# Side-chain replacements in a minibinder against a bacterial BFN domain-containing protein

A site that combines an open β-strand edge, nonpolar side chains and charged residues makes several chemical demands at once. A binder must satisfy the backbone's hydrogen bonds and cover the nonpolar surface without stranding the nearby charges. The target here, a bacterial BFN domain-containing protein, presents such a site to a 91-residue minibinder. All structures and outcomes below come from computation, and none from experiment.

Target sequence: MRILGLIFDPNLNTTVVVLLDPERERVLPIWIGPMEGNAIAIGMEKVATPRPMTHDLMKNFLEQFHVTVSKVVVTDLTDDTFYASVYLGVDGKELALDARPSDAIALAVRMEAPIYCAERVMEAAAELGLLKQRSDFSESEDMKRWLENLNPDDFGKYKM

Starting binder sequence: MKIFQFNIPKDNGEIIIIYIYYFPPKNPDYNHPGPASLDDLKAAQEKEDMAIILGYLAMVLKRKGLWDPRVKKYLEREIERLLEEAKKLRQ

Here is the predicted structure of the unmutated complex.
Amino acid sequence: MRILGLIFDPNLNTTVVVLLDPERERVLPIWIGPMEGNAIAIGMEKVATPRPMTHDLMKNFLEQFHVTVSKVVVTDLTDDTFYASVYLGVDGKELALDARPSDAIALAVRMEAPIYCAERVMEAAAELGLLKQRSDFSESEDMKRWLENLNPDDFGKYKM
Amino acid sequence: MKIFQFNIPKDNGEIIIIYIYYFPPKNPDYNHPGPASLDDLKAAQEKEDMAIILGYLAMVLKRKGLWDPRVKKYLEREIERLLEEAKKLRQ
Repeated sequence: MRILGLIFDPNLNTTVVVLLDPERERVLPIWIGPMEGNAIAIGMEKVATPRPMTHDLMKNFLEQFHVTVSKVVVTDLTDDTFYASVYLGVDGKELALDARPSDAIALAVRMEAPIYCAERVMEAAAELGLLKQRSDFSESEDMKRWLENLNPDDFGKYKM
Repeated sequence: MKIFQFNIPKDNGEIIIIYIYYFPPKNPDYNHPGPASLDDLKAAQEKEDMAIILGYLAMVLKRKGLWDPRVKKYLEREIERLLEEAKKLRQ
């Protein structure tokens, strides 16, 4: 997975990270908090900050103890909540830590670690109408159809 | 990284301000057959990716109860324009 974009809505305190699976051309949105979106953007651009952010401090801490980040994985999507794991390398052993997707991604960009998404997450997102193929939007009429189906007069019956 | 700002008018005259950060791919997608230049294919890809991202923005706004007719019209126009521009660039 790679980060395709970030959507910032300062009025609604909502941030969306948009991930792309380039091999299968699949696009996945993940809802996160606005401060976490800033952490990702700053890490992507390697912007210097006056004070180290939390994720910069985490990176520095791991490096001081010679801990690597081998990968991060978005592991589950349950009850509209995304779950992730950070995989650490310590003395030739691999440890998995539970993490928010936002923190896992923010750390991955700083550590230059690959971002994966479990197939069960992609399947759950597809059932929720969140997962799209990049080719699905080649025509404006397909996009209109998608937008209507996201909230077709279901009156919010779809619990997110 | 590219930063886009959208100022979306609501029916009540208020403006929703949205920022989108776009991260261009290192290796652009060249799967479209045609005489388009490399620069045109990169521009088309960006417009198509932005259309997808605006689709997810529409989903966010719907879930927040902000999908009034004026907001809908604005985003549908922007998406349609992006996809038409991409189509022209790929020709």

In the starting model, the binder's second strand pairs with the target's strand from L4 to F8, while its first helix lies across the adjoining sheet and its second helix meets a target helix. Each variant is compared with the parent sequence, meaning the best design up to that point.

## I18A/L57Y

Binder I18, on the pairing strand, rests against target D9, and L57, on the first helix, against target I7. Binding of I18A/L57Y is predicted to be about level, and the parent stays. Y57 retains the I7 contact and hydrogen-bonds to D9, which A18 no longer reaches, while binder K64 loses its hydrogen bond to target T14. Gains and losses may cancel.

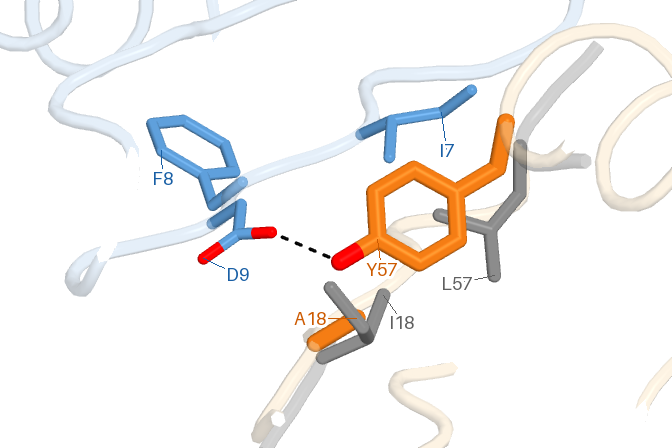
I18A/L57Y beside target I7, F8 and D9, with old side chains gray, new ones orange and target residues blue. In every panel, a dashed line is a polar contact in that particular model; only those that persist from model to model count as bonds in the text.

## I17P

Binder I17, on the same strand, only grazes target F8, D9 and P10. The I17P mutant is expected to bind much as the parent does and is not kept. Proline is similarly peripheral. Although it lacks a backbone NH, it lies outside the stretch that hydrogen-bonds to the target, which probably explains the tolerance.

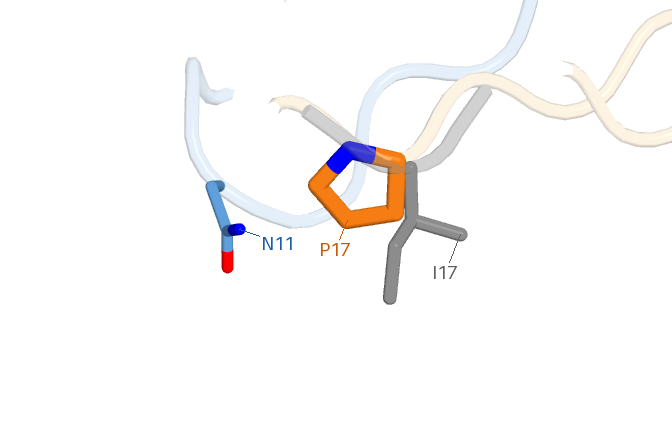
I17P near target N11.

## Y22W

Binder Y22, within the pairing stretch, lies against target L4. With Y22W in place, predicted binding falls, and the parent stands. Tryptophan merely brushes L4 and G5, and the neighboring binder F23 loses its backbone hydrogen bond to target R2. The larger ring may disturb the pairing more than new salt bridges from binder D29 to target R2 and R134 can repay.

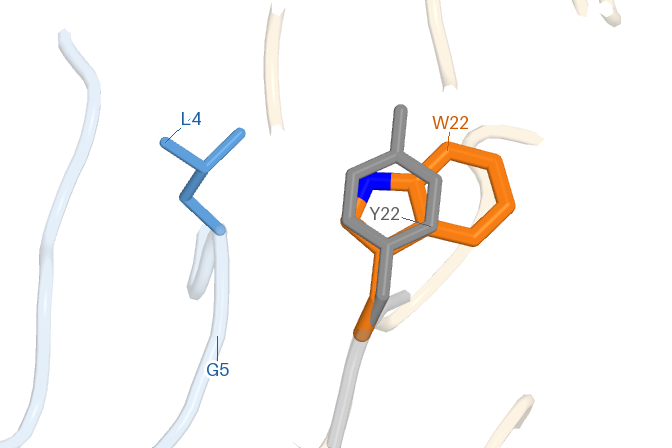
Y22W with target L4 and G5.

## M1H/I52W

The binder's terminal M1 touches target E45, and I52, on the first helix, sits among target V27, R134 and F137. The model marks M1H/I52W as strongly affinity-lowering, so it is dropped. H1 adds a hydrogen bond to E45, while W52 gives up R134 and spreads to target K132, Q133 and M143. The indole may be too bulky for this recess, although the two effects cannot be separated.

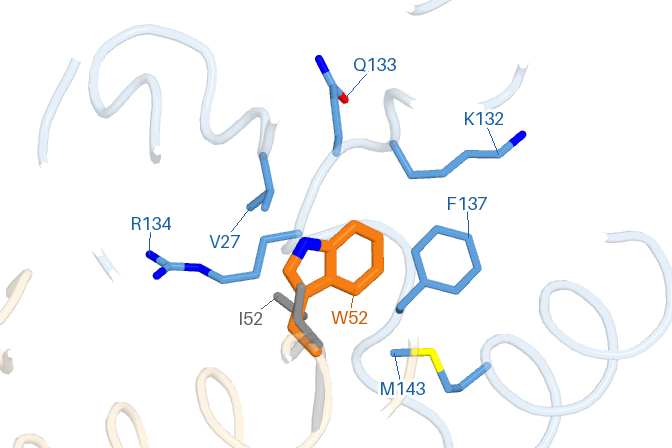
I52W among target V27, K132, Q133, R134, F137 and M143.

## D49L/G55I

On the first helix, binder D49 touches target L4 and forms a salt bridge with R134, while G55 has only faint contacts. The prediction for D49L/G55I is essentially unchanged binding, and the parent is retained. L49 meets target L4 and L20, and I55 reaches F137 and W146. Binder E48 takes over the bridge to R134, which may offset the charge removed.

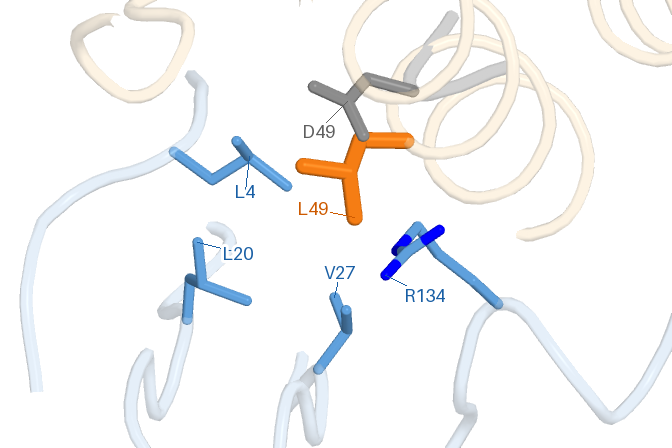
D49L with target L4, L20, V27 and R134.

## Y19F/D49G

Binder Y19 pairs through its backbone with target F8 and leans on P10, while D49 bridges to R134. The Y19F/D49G mutant is expected to bind far less avidly and is discarded. F19 preserves both interactions, but G49 loses the bridge and almost all contact with target L4. Glycine, which also tends to destabilize helices, is the likelier cause, even though binder D29 now pairs with R134.

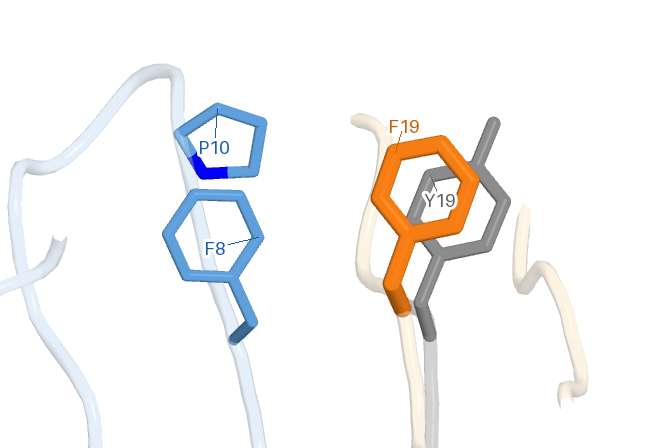
Y19F with target F8 and P10.

## Y56I

Binder Y56, midway along the first helix, contacts target V18, V27, P29 and W146 and hydrogen-bonds to the backbone of V27 and L130. With Y56I in place, predicted binding rises, and this variant becomes the parent sequence. Isoleucine forfeits those bonds and W146 but adds target I7. Binder I52 also gains target L4, and D49 gains a bridge to R2. A compact, branched side chain apparently seats the helix better on this nonpolar sheet.

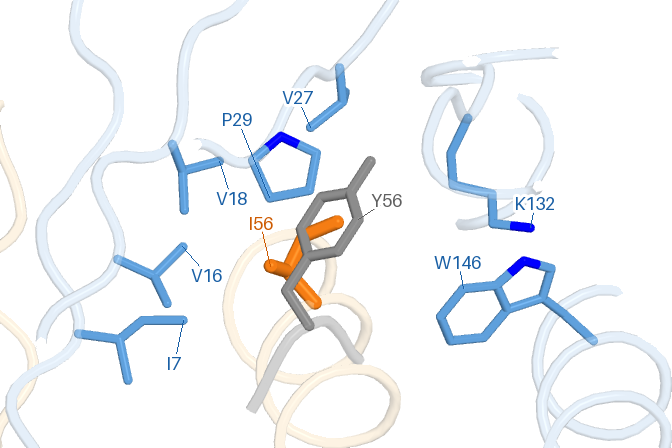
Y56I with target I7, V16, V18, V27, P29, K132 and W146.

## I17S/I52F

Binder I17 remains marginal, whereas I52 now contacts target L4, V27, R134 and F137. Variant I17S/I52F is modelled as affinity-lowering and is set aside. S17 makes little contact, and F52 exchanges L4 for target K132 and Q133. Because position 17 tolerated proline, the ring's poorer fit at 52 is the more plausible explanation.

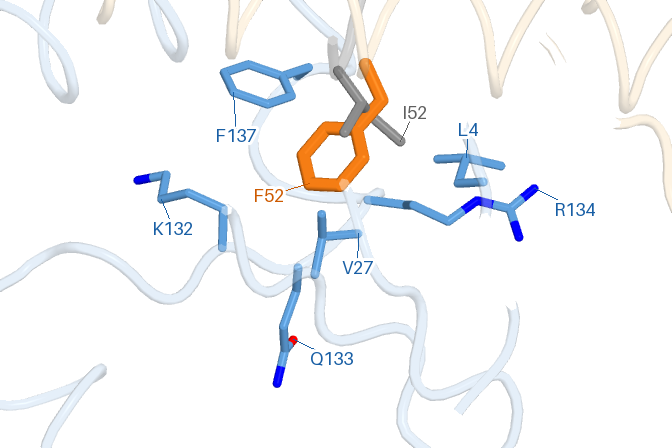
I52F among target L4, V27, K132, Q133, R134 and F137.

## I18T/I52W

Binder I18 lies against target D9, and I52 occupies the recess between target V27 and F137. The computed verdict on I18T/I52W is weaker binding, leaving the parent unchanged. T18 hydrogen-bonds to D9, and W52 keeps the isoleucine's partners while adding target L20 and E25. Binder K64, however, releases target T14. The local contacts do not explain the decline, though it again accompanies an aromatic residue at 52.

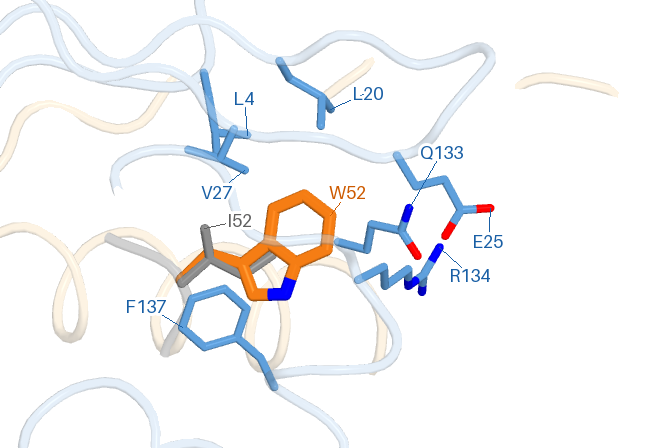
I52W among target L4, L20, E25, V27, Q133, R134 and F137.

## D49E/K64Q

Binder D49 bridges target R2 and R134 and touches L4. At the helix's far end, K64 contacts target L12 and T14 and hydrogen-bonds to the latter. The D49E/K64Q mutant is predicted to bind more avidly and becomes the parent. E49 keeps the same partners, and Q64 keeps L12 and the hydrogen bond. Glutamate's extra reach may improve the bridges, or glutamine may be cheaper to bury than lysine, but the contacts cannot distinguish these possibilities.

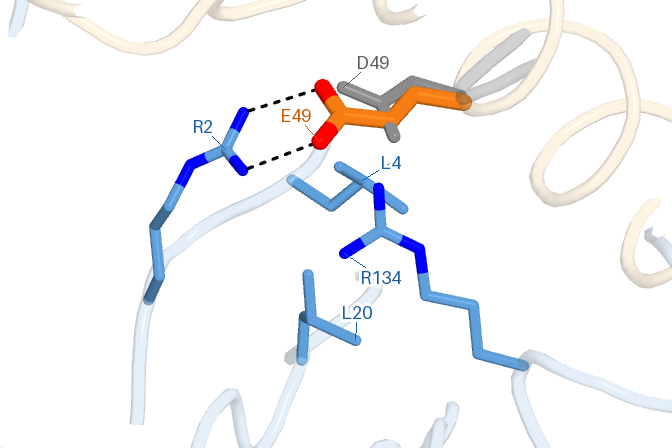
D49E with target R2, L4, L20 and R134.

## R63L

Binder R63, late in the first helix, rests on target W31. With R63L in place, modelled binding stays about level, so arginine remains. Leucine retains W31 and adds target P152 and F155. Nonpolar contact with the indole, which either side chain can supply, seems sufficient here.

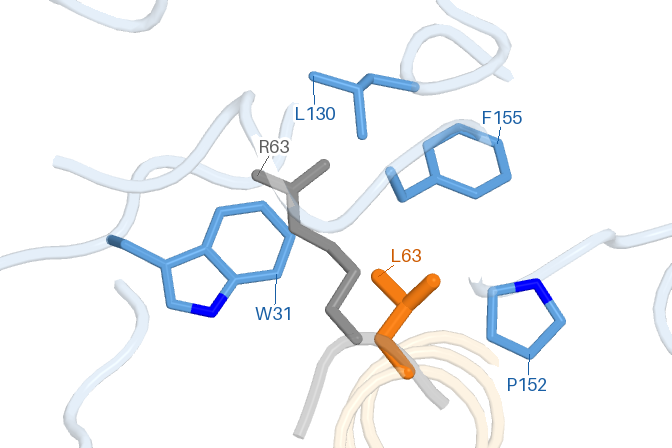
R63L with target W31, L130, P152 and F155.

## I17R/I56L

Binder I17 skirts the target loop around P10, while I56 covers target I7, V18, V27 and P29. Variant I17R/I56L is predicted to lower affinity and is not adopted. R17 scarcely engages the target. L56 retains only V18, and binder I52 loses target L4. Since leucine and isoleucine are isomers, this suggests that shape matters at 56, although a cost from arginine is not excluded.

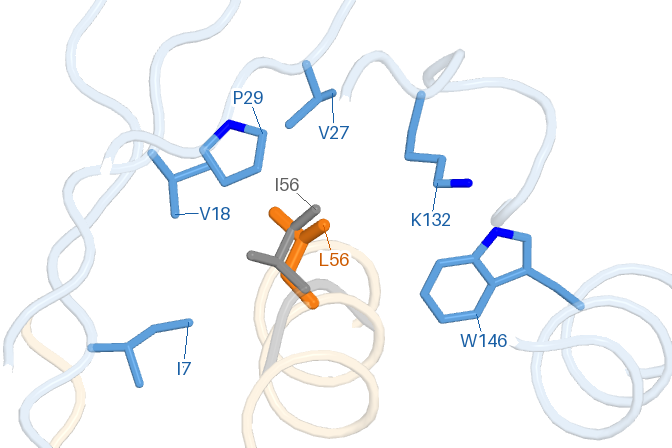
I56L with target I7, V18, V27, P29, K132 and W146.

## I17V/Y21F

Alongside the peripheral I17, binder Y21 pairs with the backbone of target L6 and contacts F8 and A41. The forecast for I17V/Y21F is little change in binding, and the parent carries on. V17 stays peripheral, while F21 preserves the tyrosine's interactions and adds side-chain contact with L6. The hydroxyl therefore appears dispensable.

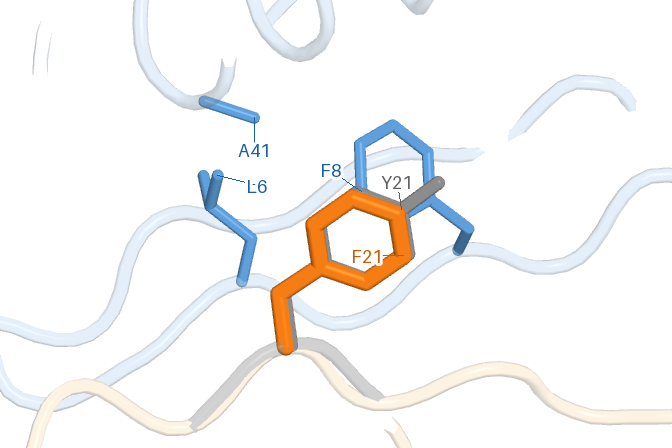
Y21F with target L6, F8 and A41.

## E49V/I52F

Binder E49 bridges target R2 and R134, and both it and I52 touch target L4. The E49V/I52F mutant is expected to bind much less avidly and is rejected. V49 retains L4 but neither bridge, F52 loses L4 and R134, and binder I56 loses target V27. Loss of charge pairing probably compounds a poor aromatic fit.

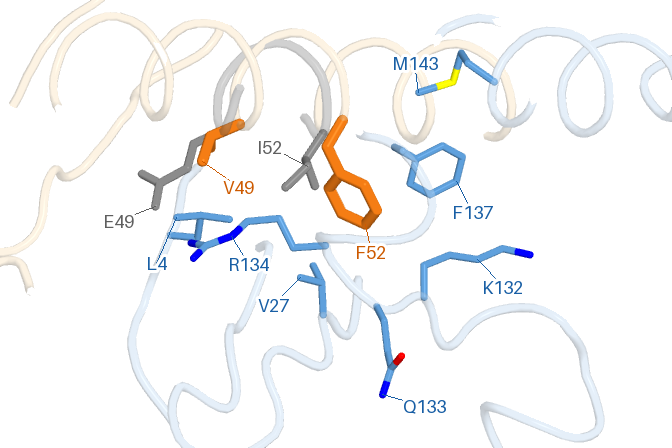
E49V/I52F with target L4, V27, K132, Q133, R134, F137 and M143.

## Q45E

Binder Q45, early in the first helix, now has only glancing contact with target R2 and R134. With Q45E in place, predicted binding holds roughly steady, and glutamine stays. The new glutamate forms no salt bridge, which suggests that an acid merely near these arginines adds little.

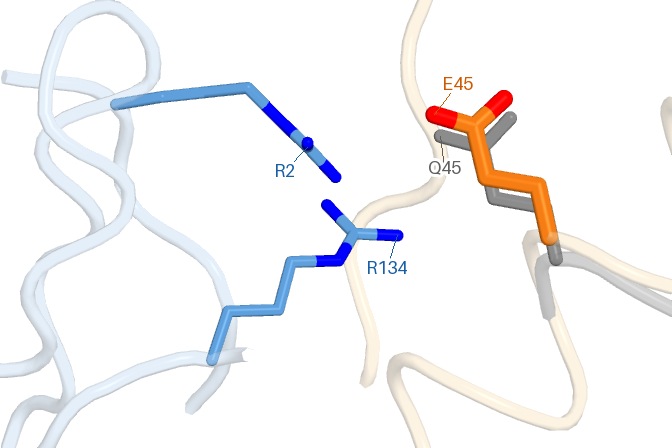
Q45E near target R2 and R134.

## V60I/P69E

Binder V60, on the first helix, contacts target W31, whereas P69, on the second, has no persistent partner. V60I/P69E is modelled as affinity-preserving and is not carried forward. I60 extends to target I7 and V16, and E69 remains unengaged. There seems to be room for another carbon at 60, without evident benefit.

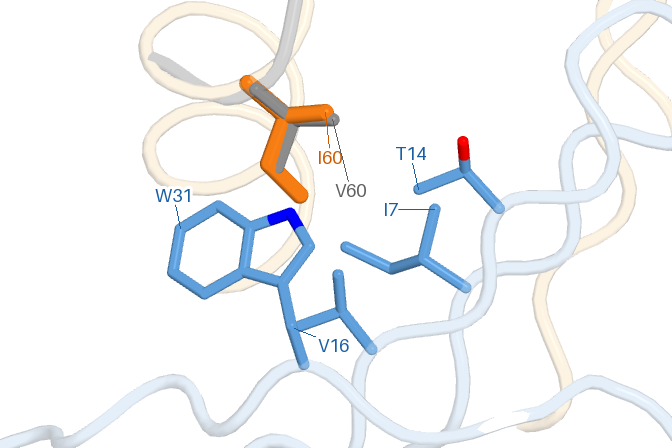
V60I with target I7, T14, V16 and W31.

## Y19R/Q64F

Binder Y19 pairs with target F8 and touches P10, while Q64 contacts target L12 and hydrogen-bonds to T14. Binding of Y19R/Q64F is predicted to go down, and the parent is kept. R19 maintains the backbone pairing but loses P10, and F64 keeps L12 but not the hydrogen bond. Either loss could contribute.

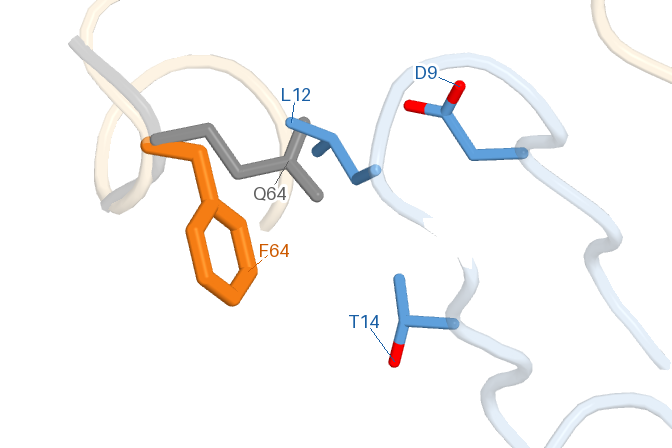
Q64F with target D9, L12 and T14.

## The resulting design

The best design is D49E/Y56I/K64Q. It is predicted to bind far better than the starting sequence, and its interface is modelled with confidence.

Final binder sequence: MKIFQFNIPKDNGEIIIIYIYYFPPKNPDYNHPGPASLDDLKAAQEKEEMAIILGILAMVLKRQGLWDPRVKKYLEREIERLLEEAKKLRQ

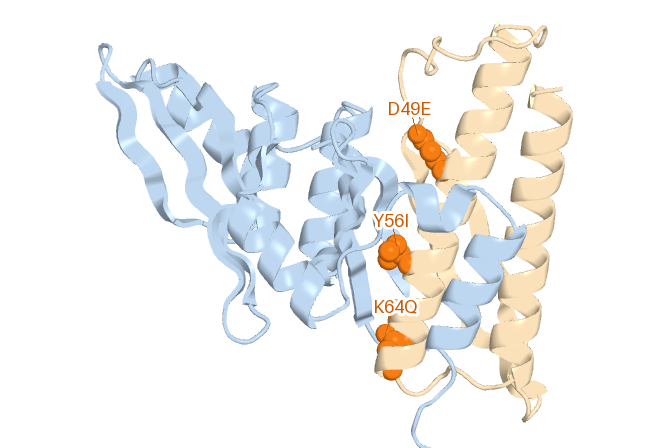
The whole final complex, with the target pale blue, the binder pale orange and the side chains that differ from the start as orange spheres.

## What the predictions favor at this site

The predictions favor a binder strand that pairs with target L4, L6 and F8 through positions 23, 21 and 19, each bearing an aromatic side chain. Tyrosine and phenylalanine appear interchangeable at 21, whereas tryptophan at 22 is best avoided.

On the first helix, they favor isoleucine at 56, over target I7, V18, V27 and P29. This is the only gain traced to a single replacement. Isoleucine is also preferred at 52, where every variant with phenylalanine or tryptophan fares worse, though always with a second replacement present. Position 49 is best served by an acid bridging target R2 and R134. Leucine is tolerated in a variant where binder E48 supplies a bridge, but glycine and valine accompany large predicted losses. At 64, the favored design has a neutral polar residue that hydrogen-bonds to target T14.

Positions 60 and 63 accept alternative side chains that still cover target W31, and 17, 45 and 69 show some latitude. Added bulk or extra contacts alone bring no predicted gain in these variants, and the models favor a close aliphatic fit flanked by well-placed polar partners.